The target was the bacterial antitoxin HicB.

Target sequence: MAKARYRYNVILRPEPEGGFTATVPALPGCVTYGRTIEEARQMAKDAVTGYIASLKKHKEPIPSDDETLVTSLDLEYAPASGH

Starting minibinder sequence: RSRLDELFERQLAFAERERDPGRGVVFLLGAISLQYGREEGDPSESPYSRAFANPRIRAVFERLDAAADDDDEEVREALDRLADEKRREAARRR

The predicted pose of the binder on its target:
């Protein structure tokens, strides 16, 4: 009787006003905010938990990030505003 | 207009049109955190109670609270906590 496991990518973005927004691209409308990275991540976990519970209750498809790939590109540009 | 203000409006709009109380609460809490989660007020005060001075937030909460007829204890508990915050704001207006 293994529990279902849900893995989602969370994008944390520092805001100019301070703090971080957390978005979950696989779950439309799942956006939260925290003053620290850990607070924002915890807020996102709580939101995902509630989101998934609602989808399960209504027997709606639950999006998955199991096959989602995340990568980074490092680009160098002429010296103005690039890295 | 700040990016946080834009996100707040979008999330509140999501909450306003969402019929399911479970997802509606997720959207509403997200909106509250985006606008009130960084407030500079008295640190001893919950920032969530001050959100209930906003009539749009009150309206969404009241609709979701009335519509929540599901058995999801987590949704009901979240709505009950928001009801406590609403009462705190009402008490503070004096």

All structures and binding outcomes described here were computed, not measured.

The first candidate swapped binder arginine 3 to tryptophan, glycine 37 to glutamate and arginine 38 to glutamate. Arg3 had salt-bridged target Glu15, hydrogen-bonded to Thr21 and lain against Arg13. Gly37 had grazed target Tyr33 and Arg35, and Arg38 had contacted target Glu17 and Tyr33. Predicted binding was far weaker, and no reliable complex emerged. Losing the salt bridge may have contributed.

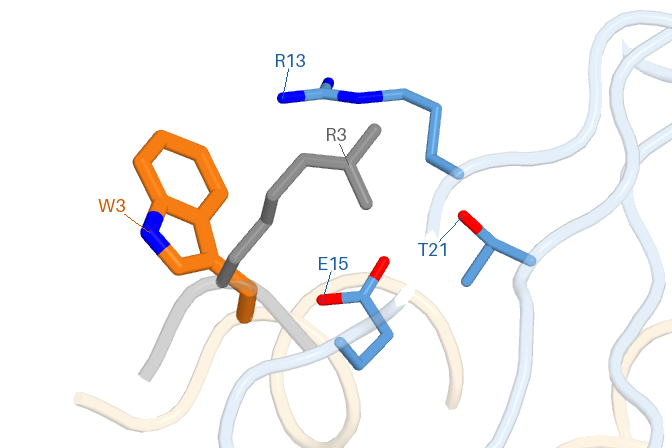
Arginine 3 (gray, old) to tryptophan (orange, new), with target Arg13, Glu15 and Thr21 in blue. Only one of the repeated predictions is pictured each time, with dashes for its possible hydrogen bonds; the text follows the consensus of the predictions, so the two can differ.

The second candidate changed aspartate 70 to tryptophan, at a binder loop position without lasting target contact. Computed binding went down. Tryptophan made no steady contact either, and hydrogen bonds to target Thr21 and Ser54 disappeared elsewhere, with no evident local cause.

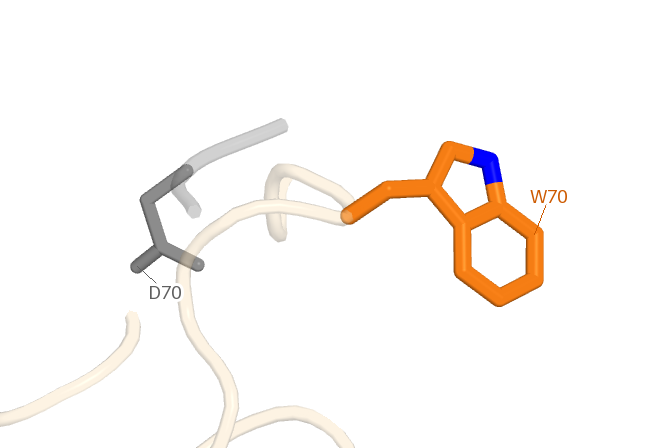
Aspartate 70 to tryptophan, with the old binder overlaid on the new pose.

Next came leucine 4 to valine, glycine 30 to arginine and glutamate 39 to leucine. Binder Leu4 had rested against target Glu15, Glu17 and Tyr33, while the other two had skimmed target Val31 and Arg35, respectively. The swaps were expected to reduce affinity sharply. No dependable pose was found, perhaps because arginine needed more room than position 30 offered.

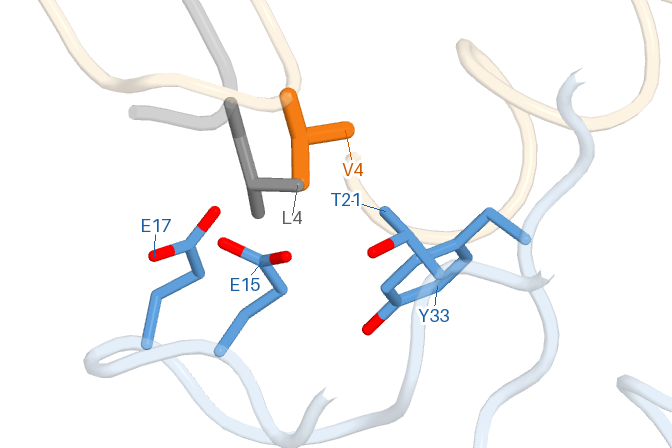
Leucine 4 to valine, beside target Glu15, Glu17 and Tyr33.

The fourth candidate combined arginine 23 to proline, glutamate 40 to glycine and glutamate 74 to aspartate. Binder Arg23 had contacted target Tyr51, hydrogen-bonded to Ser54 and salt-bridged Glu60; the glutamates had brushed target Arg35 and Thr49, respectively. It was predicted to bind far more weakly and could not be placed reliably. Proline plausibly distorted the binder's second helix besides removing arginine's interactions.

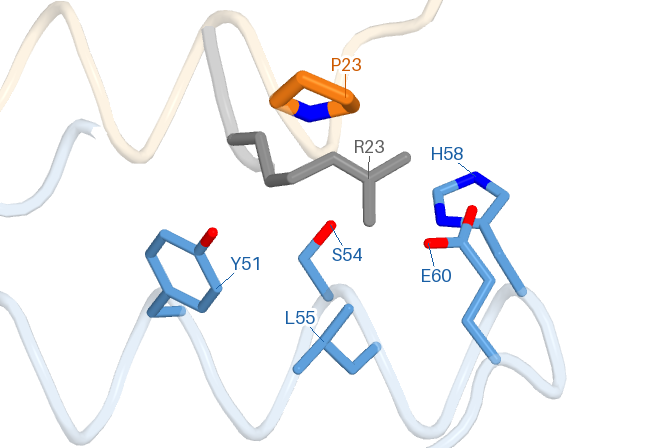
Arginine 23 to proline, near target Tyr51, Ser54 and Glu60.

A single swap followed, glutamate 74 to tyrosine, where the binder's fifth helix had just reached target Thr49. Predicted binding was stronger, and this candidate became the template. Tyr74 lay against target Gly50, although binder Arg3 lost its hydrogen bond to target Thr21. The ring probably covered helix surface that glycine, lacking a side chain, left exposed.

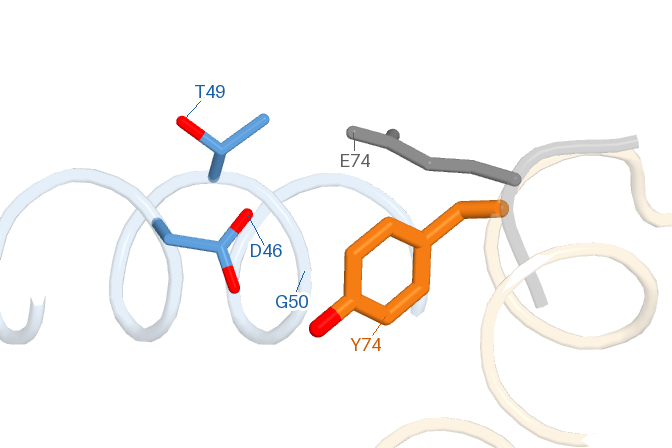
Glutamate 74 to tyrosine, with target Asp46, Thr49 and Gly50.

The sixth candidate changed leucine 4 to lysine and arginine 23 to lysine. The leucine had touched target Glu15, Glu17 and Tyr33, and the arginine target Tyr51, Ser54 and Glu60. Computed binding went down steeply. Lys4 no longer reached target Glu17, and Lys23 kept the salt bridge but lost the hydrogen bond to target Ser54. Positive charge alone seemed insufficient, even beside glutamates.

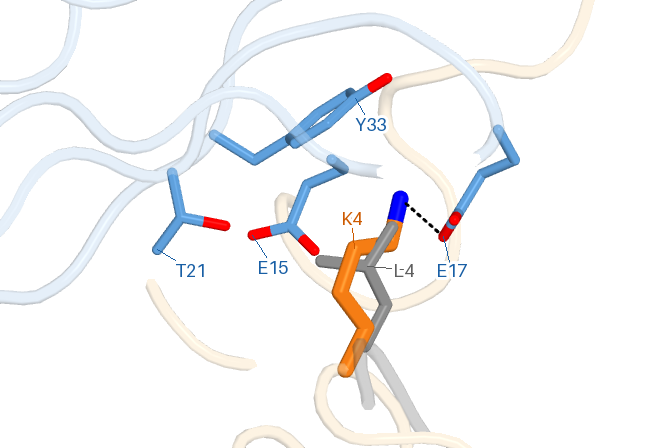
Leucine 4 to lysine, among target Glu15, Glu17 and Tyr33.

The seventh paired phenylalanine 27 to tyrosine with glutamate 40 to glycine. Phe27, in the binder's second helix, had contacted target Gly29 and Tyr51, and the loop glutamate had grazed target Arg35. The pair was expected to enhance affinity, and both swaps entered the template. Tyr27 kept only the Gly29 contact, Gly40 remained peripheral, and binder Arg3 and Gln11 regained target Thr21 and Val31, respectively. The first helix may have seated better, though neither swap could be credited alone.

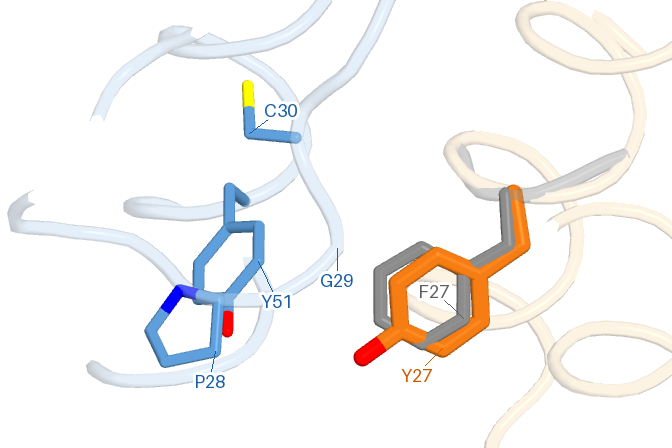
Phenylalanine 27 to tyrosine, near target Gly29 and Tyr51.

The eighth candidate swapped tyrosine 27 to isoleucine, removing the ring that lay on target Gly29. This was predicted to impair binding. Ile27 still touched Gly29, but contacts shifted elsewhere: backbone hydrogen bonds to target Glu17 appeared, while interactions with target Thr21, Tyr33 and His58 were lost. A flat ring perhaps seated the binder better than a branched side chain.

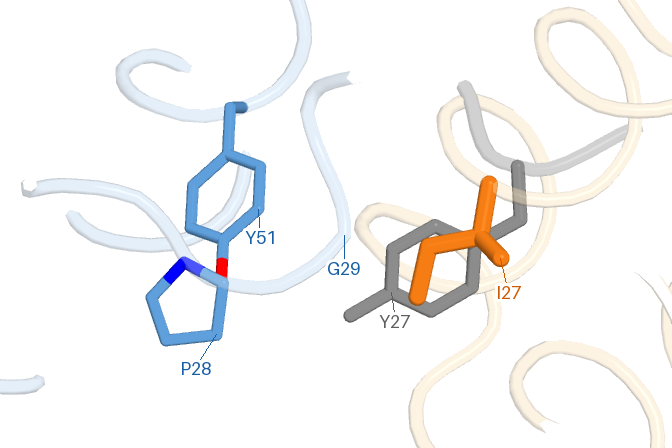
Tyrosine 27 to isoleucine, with target Pro28, Gly29 and Tyr51.

Arginine 3 to glutamate was then combined with glycine 40 to threonine. The arginine had engaged target Arg13, Glu15 and Thr21, and the glycine had brushed target Arg35. Predicted binding was weaker. Glu3 salt-bridged target Arg13 but faced the like charge of Glu15, while Thr40 stayed marginal. The charge reversal apparently traded one repulsion for another and sacrificed packing and a hydrogen bond.

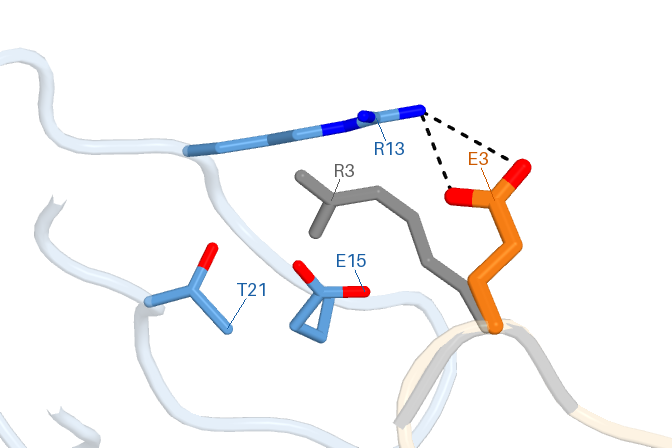
Arginine 3 to glutamate, facing target Arg13, Glu15 and Thr21.

The tenth candidate carried arginine 3 to glycine, arginine 10 to histidine and tyrosine 74 to arginine. Arg3 had held those same three partners, Arg10 had grazed target Val31, and Tyr74 had covered target Gly50. Computed binding dropped greatly. Gly3 and His10 made no lasting contacts, and Arg74 lay on target Thr49. Giving up both the Glu15 salt bridge and the aromatic ring was probably costly.

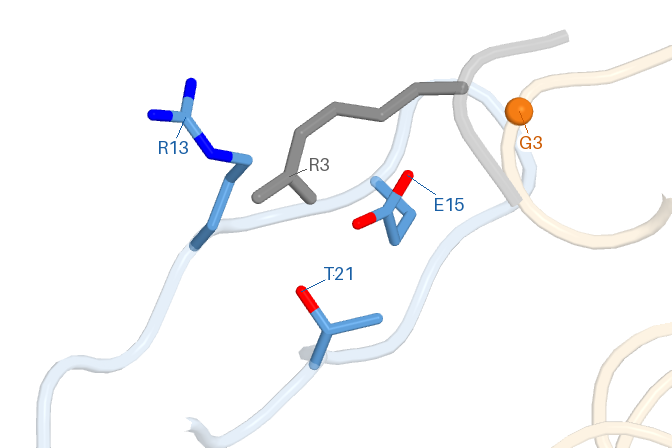
Arginine 3 to glycine, with target Arg13, Glu15 and Thr21.

The eleventh changed only valine 26 to histidine, where the binder's second helix had nestled against target Ala47, Gly50 and Tyr51. It was predicted to bind much more weakly. His26 contacted target Cys30, Ala47 and Tyr51 and hydrogen-bonded to the Ala47 backbone, but binder Arg23 lost its bond to target Ser54. This largely nonpolar patch seemed ill suited to a bigger, polar ring.

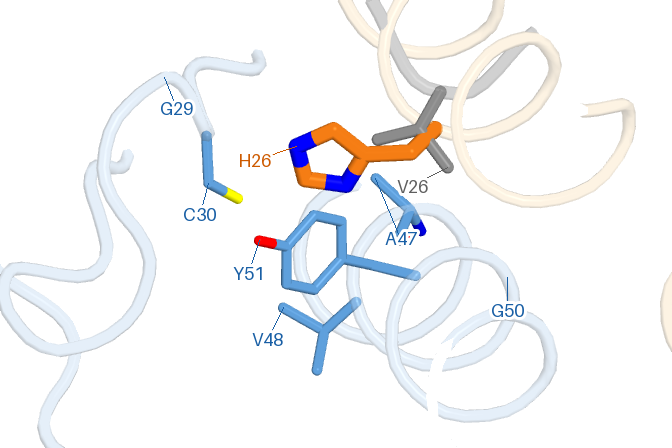
Valine 26 to histidine, among target Cys30, Ala47, Gly50 and Tyr51.

The twelfth candidate swapped phenylalanine 14 to leucine, valine 25 to leucine and serine 44 to glycine. Only Phe14, in the binder's first helix, had made steady contact, with target Gly29. Computed binding went up, and all three swaps joined the template. Of the new residues, only Leu25 even grazed the target, at Gly50. Elsewhere, binder Asp20 gained a salt bridge to target Lys57, and binder Val26 and Leu29 reached target Cys30 and Asp46, respectively, although other contacts, including the salt bridge to target Glu60, lapsed. The benefit was probably indirect, through repositioning of the second helix.

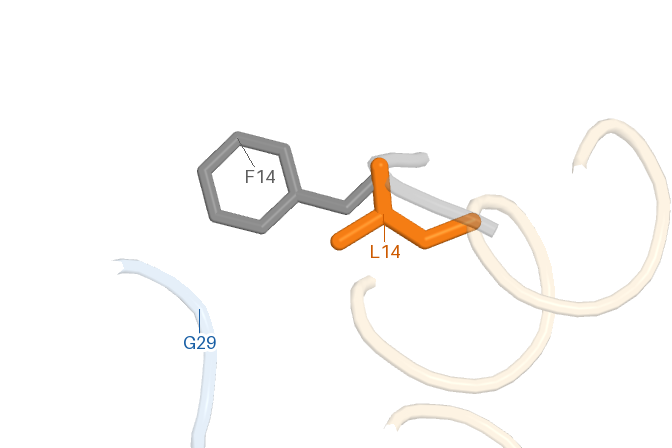
Phenylalanine 14 to leucine, beside target Gly29.

Leucine 4 to histidine, leucine 34 to valine and tyrosine 74 to proline came next. Both leucines had touched target Tyr33, with Leu4 also meeting target Glu15 and Glu17, and Tyr74 had by now settled on target Thr49. The swaps were predicted to impair binding severely, leaving no trustworthy pose. Poorer packing around Tyr33 or a proline-disrupted fifth helix could have been responsible.

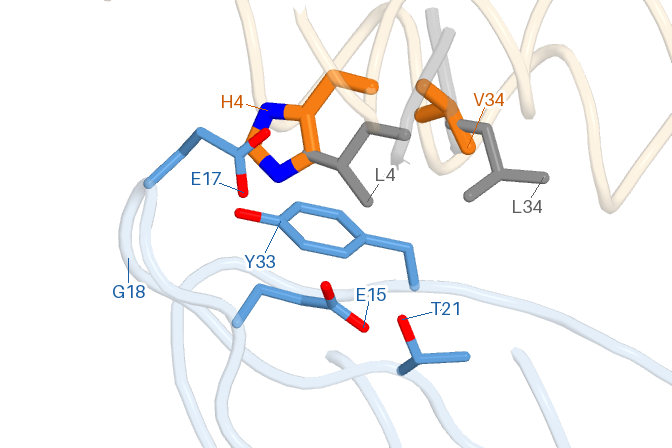
Leucine 4 to histidine and leucine 34 to valine, near target Glu15, Glu17 and Tyr33.

The fourteenth candidate combined arginine 3 to glutamate, valine 26 to phenylalanine and tyrosine 36 to arginine. Arg3 had engaged target Arg13 and Glu15, and Val26 target Cys30, Ala47, Gly50 and Tyr51. Tyr36 had lain across target Tyr33, Arg35 and Glu39, hydrogen-bonding to the latter two. Predicted binding was far weaker. Glu3 and Arg36 salt-bridged target Arg13 and Glu39, respectively, and Phe26 reached target Gly29 and Val48. Repulsion from Glu15, crowding at position 26 or lost packing on Tyr33 may have outweighed these additions.

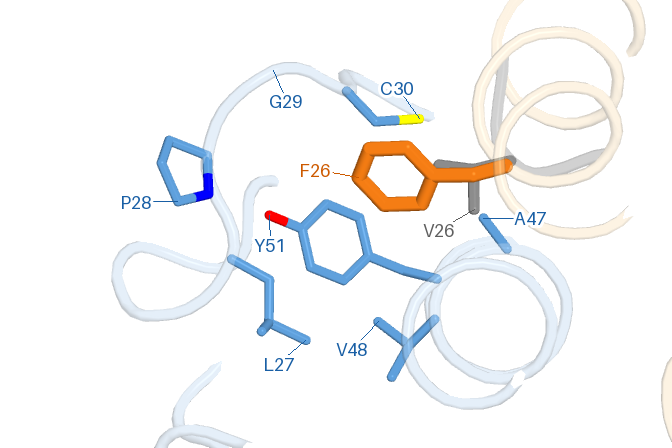
Valine 26 to phenylalanine, with target Gly29, Cys30, Ala47, Val48 and Tyr51.

The fifteenth changed arginine 3 to glutamine, leucine 4 to tyrosine and tyrosine 48 to methionine. The first two had together covered target Arg13, Glu15, Glu17 and Tyr33, and the loop tyrosine had touched target Met43. This set was expected to reduce affinity greatly. No reliable complex was modelled, so the cause stayed uncertain, though neutral glutamine could not have kept the salt bridge.

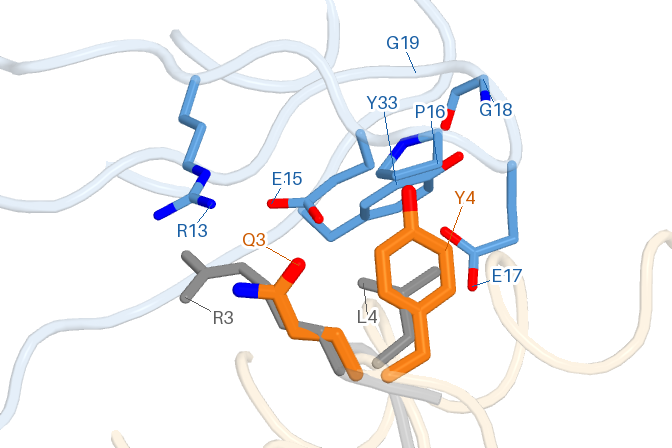
Arginine 3 to glutamine and leucine 4 to tyrosine, overlaid on the template's pose near target Arg13, Glu15, Glu17 and Tyr33.

The sixteenth candidate carried arginine 23 to glutamate, leucine 29 to glycine and serine 33 to arginine, all in the second helix. Arg23 had met target Tyr51 and Ser54, and Leu29 target Met43, Asp46 and Ala47. Ser33 had touched target Met43 and hydrogen-bonded to the Tyr33 backbone. Computed binding fell sharply. Arg33 kept those contacts and salt-bridged target Glu39, but Gly29 lost its hold on the target and Glu23 sat near target Glu60. Repulsion and lost nonpolar packing likely dominated.

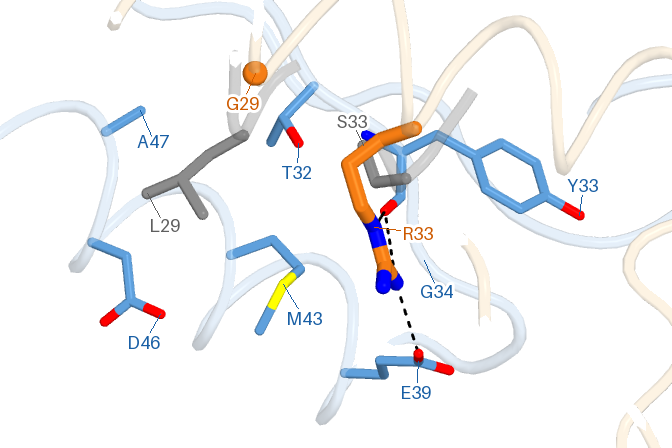
Serine 33 to arginine and leucine 29 to glycine, with target Tyr33, Glu39, Met43 and Ala47.

Another candidate paired serine 2 to glutamate with glutamine 11 to phenylalanine. Ser2 had brushed target Glu17, while Gln11 had contacted target Val31 and hydrogen-bonded to the Gly29 backbone. It was predicted to bind far more weakly. Glu2 stayed peripheral, and Phe11 touched both of glutamine's partners without the hydrogen bond. That loss, or the added negative charge near Glu17, may have been the cause.

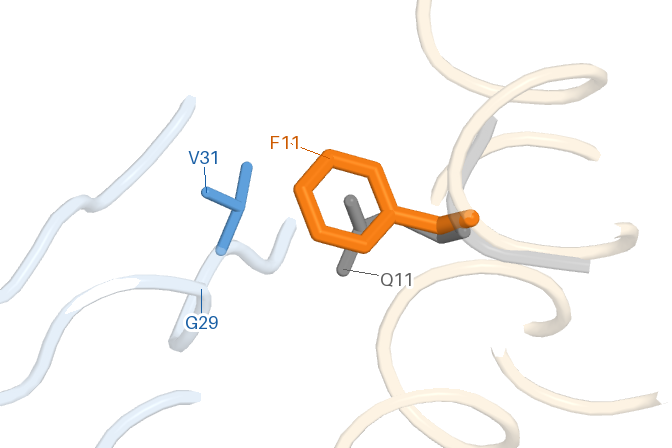
Glutamine 11 to phenylalanine, beside target Gly29 and Val31.

The twelfth candidate was the best overall, with a confidently modelled interface and far stronger predicted binding than the starting design. Its accumulated swaps gave it Leu14, Leu25, Tyr27, Gly40, Gly44 and Tyr74.

Final sequence: RSRLDELFERQLALAERERDPGRGLVYLLGAISLQYGREGGDPGESPYSRAFANPRIRAVFERLDAAADDDDEYVREALDRLADEKRREAARRR

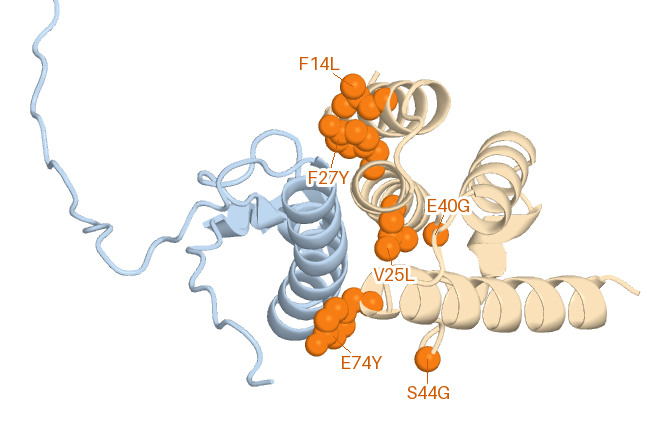
The final complex, with the target pale blue, the binder pale orange and side chains changed from the start as orange spheres.

Overall, the predictions favored keeping binder Arg3 and Leu4 against target Glu15 and its neighbors, and Gln11 as a hydrogen-bond partner for the target Gly29 backbone. Along the target's helix, they favored binder Asp20 and Arg23 near target Ser54, with compact, nonpolar Val26 and Leu29 around target Ala47. Binder Ser33, Leu34 and Tyr36 supplied hydrogen bonds and packing around target Tyr33. Aromatic rings were preferred at binder positions 27, over target Gly29, and 74, beside target Thr49 and Gly50. Single swaps supported the preferences at 26, 27 and 74; the others rested on combined swaps and modelled contacts. The predictions disfavored candidates with large rings at 26, prolines within helices or replacements for Arg3, Leu4 or Arg23, even when new salt bridges formed.